Engineer: How does a binder cover a hydrophobic patch bordered by both acidic and basic side chains? That is the problem on TsaE, a tRNA threonylcarbamoyladenosine biosynthesis protein from a candidate division Zixibacteria bacterium.

The target is: MEPISFLSDSEQKTQELAEDFARELQKGSLVALTGQLGAGKTVFARGLCRGLGFEGIVSSPSYTLVNIYKGRFRINHVDLYRIENTDEIADLDPDELFYPEGVTIIEWAEKIKQMLPARKWIIYLELAGKNKRRIEIFDSVWPDKIG

The starting 94-residue minibinder is: QSSNSSKIALIRVFLRNSGNFQELIKKVAKEQGISEEEASQKIAELFLKSGVIPKDPRNGFDPSKLSEKEKEKFKEIAKEMGLEKFAEEVFKRQ

Predicted complex (target, then binder):
Amino acid sequence: MEPISFLSDSEQKTQELAEDFARELQKGSLVALTGQLGAGKTVFARGLCRGLGFEGIVSSPSYTLVNIYKGRFRINHVDLYRIENTDEIADLDPDELFYPEGVTIIEWAEKIKQMLPARKWIIYLELAGKNKRRIEIFDSVWPDKIG
Amino acid sequence: QSSNSSKIALIRVFLRNSGNFQELIKKVAKEQGISEEEASQKIAELFLKSGVIPKDPRNGFDPSKLSEKEKEKFKEIAKEMGLEKFAEEVFKRQ
């Protein structure tokens, strides 16, 4: 099945889409957020967390690498922006991150494509105009364009 | 398990976030005495079975781009599933 895609004209629309998509997530789900800097990965992550019932502040854990929130499930929010090699993942409890009790959301997940479990959601965000973003959702298989 | 469960999930997300389908889902739910979640699931199954799935991610679903053959297949399957009125509404404002 081809990917499902959406055009968003605001951060609010991006967050609303993510909040709605969270309705399809279940215990054990992993969401790989990909796309260039400024494409909306953290906005999408915020929507996912809200859709999972977390009402607090969601910010990218680029320095701490992992933030943990509590919604309907435990939420592991990972940001790999500053990762320079995959050895750094070993220090982050990869068993829980990749096979979570609840849900794991990973920003810059393409940096560790080969380490991720076979089943995952892949979200690709890209600029599509001044205030517009294209958001594509793939089931499990990395598209060729994500390198 | 079902290889179709992820496809149905994506179609549900698409339907809830594209065009006037939110209103149509509510109408089906009310007319059939079922929840909106059940209506959304039934409609998603119609799209999956008919093979009428959005192929242009930038524009969403546009019924006017369907061939007459595709429209007939969609309507036939909708009738089999008890969604004939839904299918009529999808094509009503072309």

Analyst: The structures and binding effects discussed here are inferred by computation, not observed. The binder's first helix lays L10 and V13 over a patch including target I4, F6, F21, W121 and I137. Its R12 and R16 pair with target acids, while a binder loop runs beside target S5.

Engineer: That design is our incumbent. What does N17H do in the first helix?

Analyst: The modelled interaction gets weaker. Histidine still touches target F6 and L17, but loses asparagine's hydrogen bond to target D20, which probably accounts for the cost.

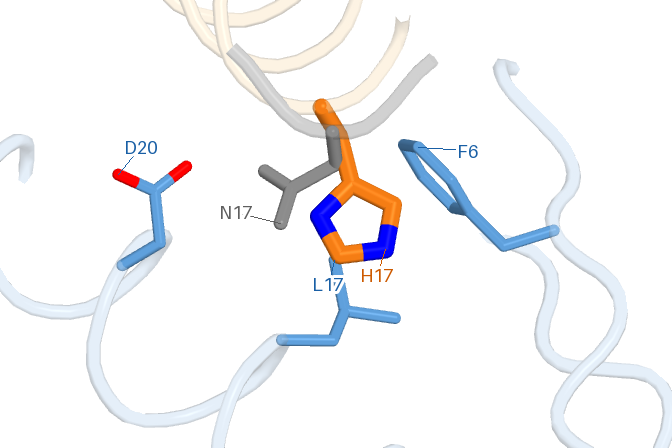
N17H beside target F6, L17 and D20, with the old side chain gray, the new one orange and target residues blue. These views use one predicted model apiece and draw its polar contacts as dashes; the text counts only contacts that most of the models share.

Engineer: And L10M, in the same helix?

Analyst: Predicted strength is essentially unchanged, so leucine stays. Methionine keeps target I4, W121 and I137 and trades M1 for P3, while binder S2 picks up target M1. One hydrophobic side chain seems to stand in for the other.

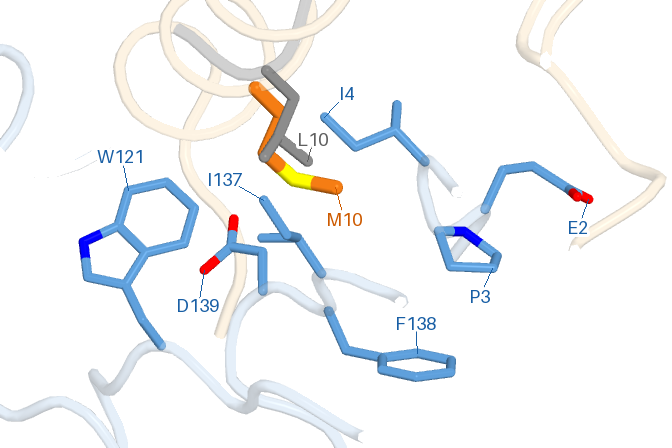
L10M among target P3, I4, W121 and I137.

Engineer: What about R58N in the loop?

Analyst: This swap strengthens the modelled interaction and enters the incumbent. Arginine sits near target R134, positive against positive. Neutral asparagine only grazes target L7 and R134, so relief of repulsion is the likely benefit.

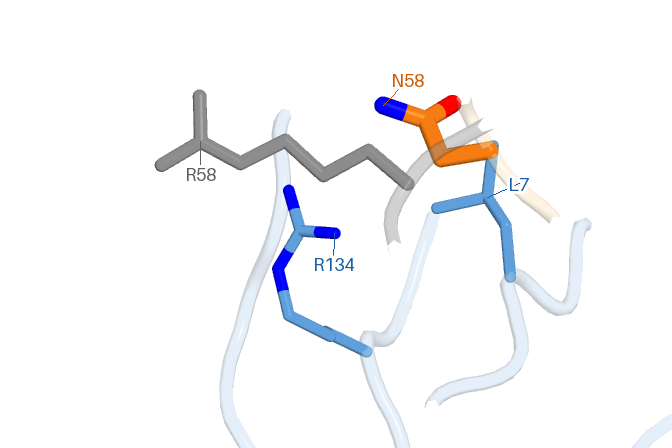
R58N near target L7 and R134.

Engineer: How does S6R fare, early in the first helix?

Analyst: The modelled interaction gets stronger, and R6 is kept. Serine hydrogen-bonds to target R119 and D139. Arginine instead lies against both and W121, forming a salt bridge with D139. Those gains apparently outweigh the like charge of R119 and binder A9's lost contact with W121.

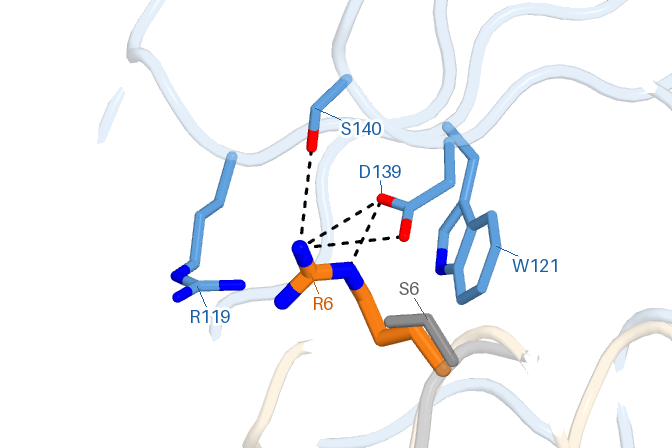
S6R with target R119, W121 and D139.

Engineer: Suppose the charge is reversed with R6D?

Analyst: That weakens the modelled interaction. Aspartate pairs with target R119 but puts negative charge beside D139, and binder K55 loses its salt bridge to target E2. Despite new contacts elsewhere, D139 looks like the more useful partner.

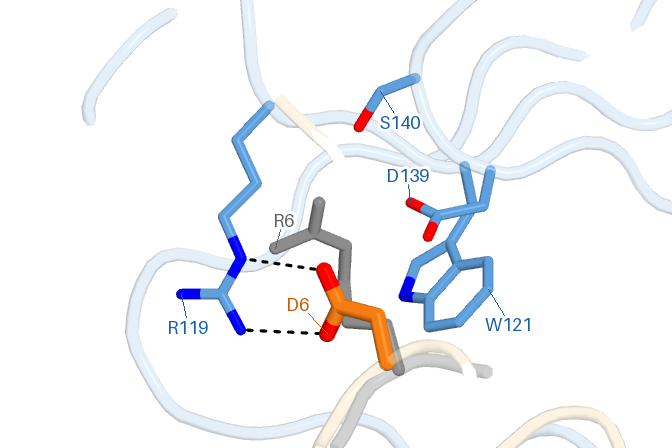
R6D with target R119, W121 and D139.

Engineer: What happens with I53V in the loop?

Analyst: The modelled interaction holds about level, so the incumbent stands. Isoleucine skims target E2 and I4. Valine rests against E2 while binder K55 gives up its packing there, which may be an even trade.

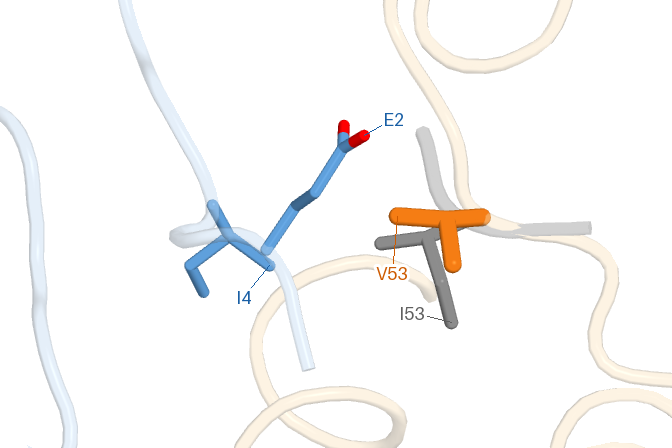
I53V near target E2 and I4.

Engineer: And P57I, further along?

Analyst: A stronger modelled interaction makes this mutant the incumbent. Proline leans on target R134, whereas isoleucine contacts I4 and F6 and forms a backbone-to-backbone hydrogen bond with S5. Replacing proline frees the backbone and supplies an amide hydrogen, which may suit pairing with this target strand. Binder V13 and F14 lose some packing, while A9, R12 and R16 gain contacts.

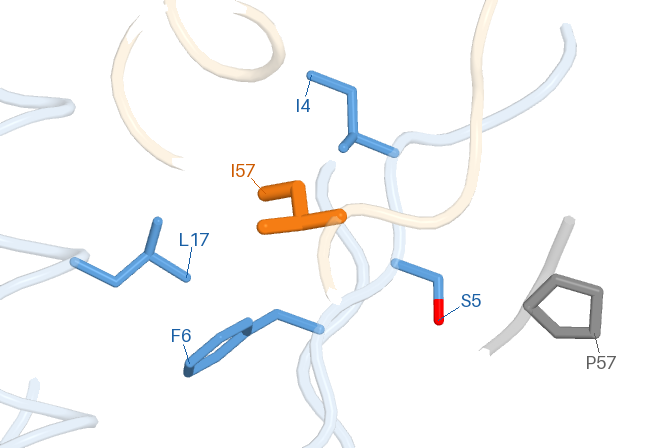
P57I by target I4, S5 and F6, with the old binder overlaid on the new pose.

Engineer: What does L10I/V13M do to the first helix?

Analyst: The modelled interaction becomes much weaker. Binder I10 adds target F21 to its contacts, and M13 reaches beyond F21 to F6, L17 and I137. However, binder R12 loses its salt bridge to target E24, and A9 leaves target W121. The reshaped side chains may unseat the helix, though neither swap can be blamed alone.

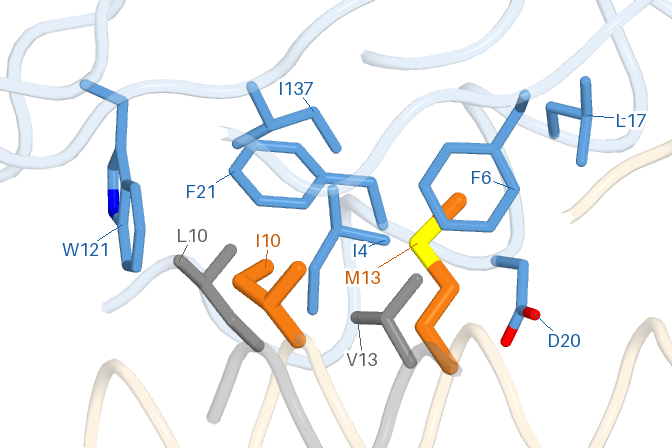
L10I/V13M among target I4, F6, L17, F21, W121 and I137.

Engineer: How about S18D, just past that helix?

Analyst: It gives a weaker modelled interaction. Neither residue keeps a steady contact with the target, so the contacts offer no explanation.

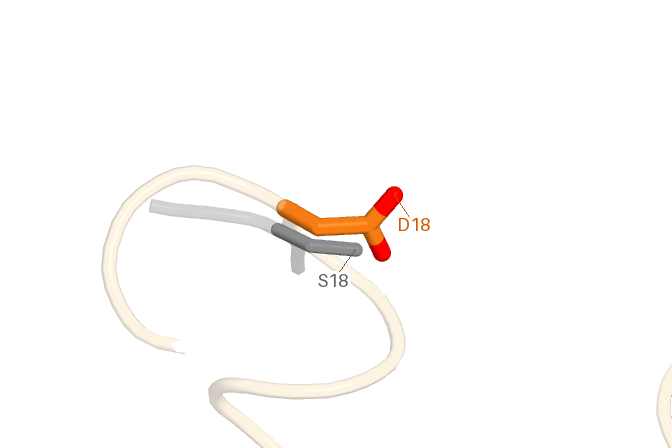
S18D, with no target residue near enough to draw.

Engineer: And N17D/N58F, changing helix and loop together?

Analyst: The modelled interaction weakens sharply. Binder D17 touches target F6 but loses the hydrogen bond to D20, a fellow acid. In the incumbent, N58 now contacts target F6 and L7 and hydrogen-bonds to the L7 backbone; phenylalanine retains only packing against L7. Binder R12's salt bridge and K55's backbone bond to target S5 also go. The lost polar links plausibly matter, but each swap's share is unknown.

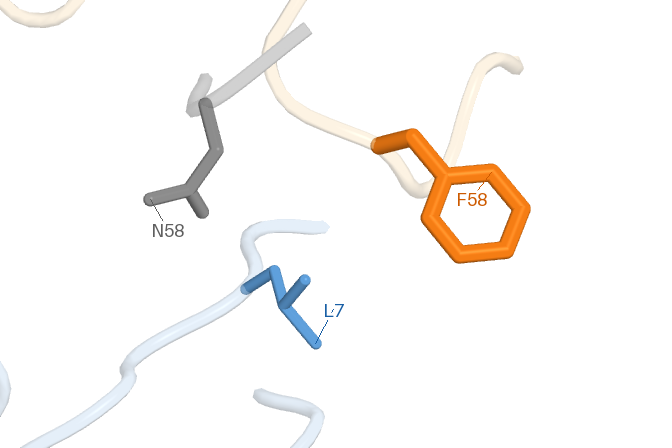
N58F beside target L7, with the old binder overlaid on the new pose.

Engineer: What comes of R6P?

Analyst: Here the modelled interaction is weaker. Proline still meets target W121 and D139 but cannot form arginine's salt bridge, and binder I57 loses target I4. Proline may also disturb the helix.

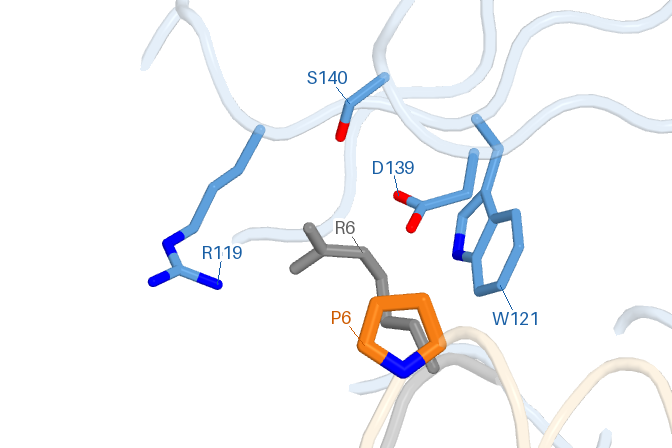
R6P with target R119, W121 and D139.

Engineer: What about E37D/N59K, in the third helix and the loop?

Analyst: Together they make the modelled interaction stronger, and both join the incumbent. E37 has no steady target contact, while the shorter D37 forms a salt bridge with target R23. Position 59 has no stable partner before or after. The bridge is the visible explanation, but a contribution from lysine cannot be excluded.

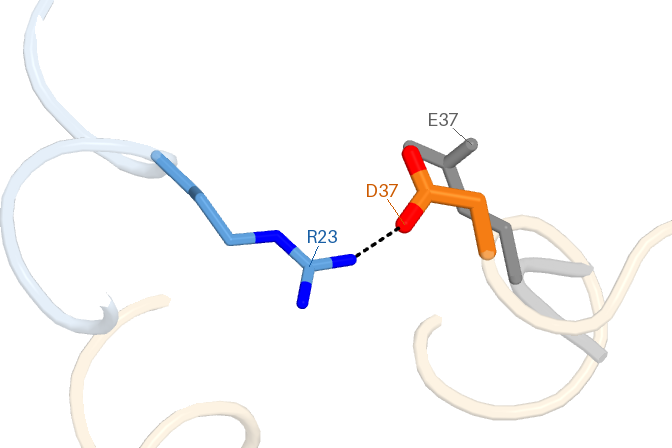
E37D beside target R23.

Engineer: And F14L/D56M, in the first helix and the loop?

Analyst: This pair weakens the modelled interaction. Binder L14 meets target I4 and F6, where phenylalanine only brushes I4. But methionine forfeits D56's salt bridge to target R134, binder K55 loses its backbone bond to S5, and I57 leaves F6. The extra helix packing seems not to repay a looser loop.

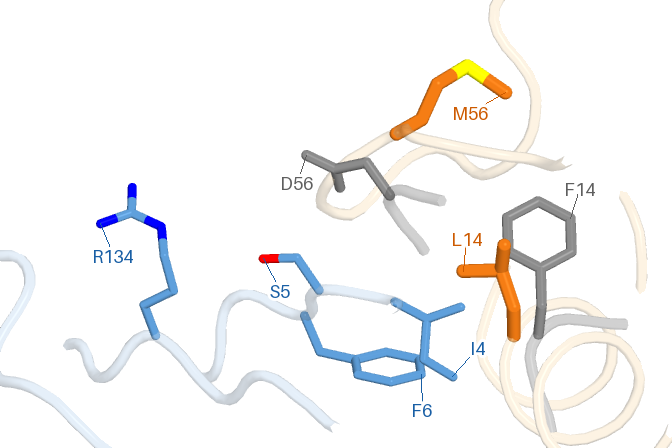
F14L/D56M near target I4, S5, F6 and R134.

Engineer: How does the loop take D56L/N58Y?

Analyst: The modelled interaction is far weaker. Both new side chains merely graze target S5. The salt bridge to target R134 and the hydrogen bonds to the L7 and S5 backbones disappear. Binder V13 and N17 gain packing, apparently too little to compensate.

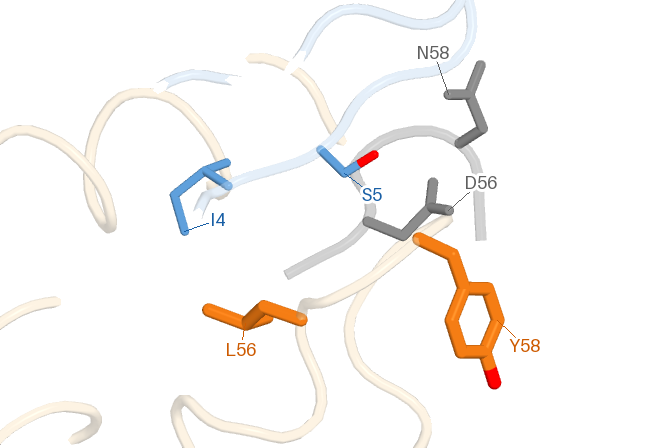
D56L/N58Y near target I4 and S5, with the old binder overlaid on the new pose.

Engineer: What does R12H do in the first helix?

Analyst: It leaves the modelled interaction weaker. Arginine lies along target E24 and forms a salt bridge with it. Histidine, shorter and mostly neutral, scarcely reaches it, which probably explains the loss.

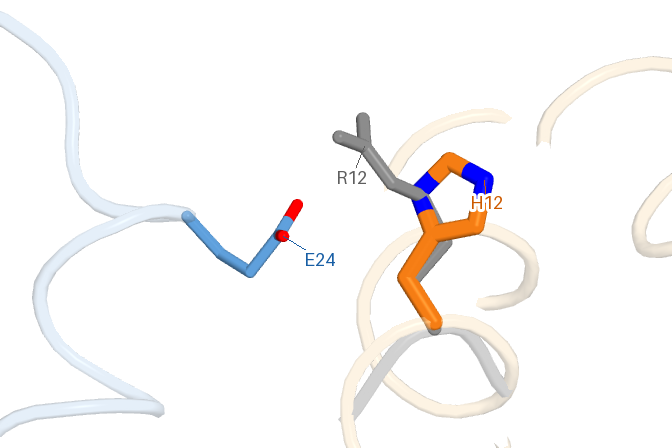
R12H beside target E24.

Engineer: Which design comes out best overall?

Analyst: The incumbent carrying S6R/E37D/P57I/R58N/N59K. Its modelled interaction is much stronger than the starting design's, and its interface is confidently predicted.

Its sequence is: QSSNSRKIALIRVFLRNSGNFQELIKKVAKEQGISEDEASQKIAELFLKSGVIPKDINKGFDPSKLSEKEKEKFKEIAKEMGLEKFAEEVFKRQ

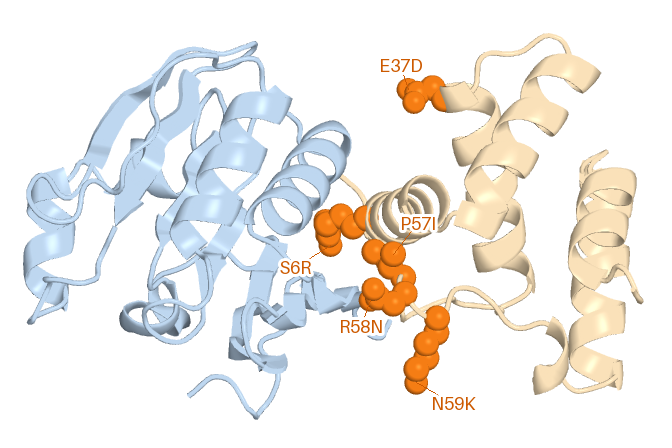
The final complex, with the target pale blue, the binder pale orange and side chains changed from the start as orange spheres.

Engineer: So what does this target want from a binder?

Analyst: The predictions favor a helix with a hydrophobic center: leucine or methionine at binder position 10, alongside valine at 13. Around it, arginines at 6, 12 and 16 meet target D139, E24 and D20, asparagine at 17 hydrogen-bonds to D20, and aspartate at 37 pairs with R23.

In the loop, they favor backbone pairing with target S5, aspartate at 56 facing R134, isoleucine at 57 against F6, and asparagine at 58 by the L7 backbone. They disfavor arginine beside target R134, aspartate or proline at binder position 6, histidine at 12 or 17, and aspartate at 18. Above all, they discourage adding hydrophobic contact at the expense of the surrounding salt bridges and hydrogen bonds.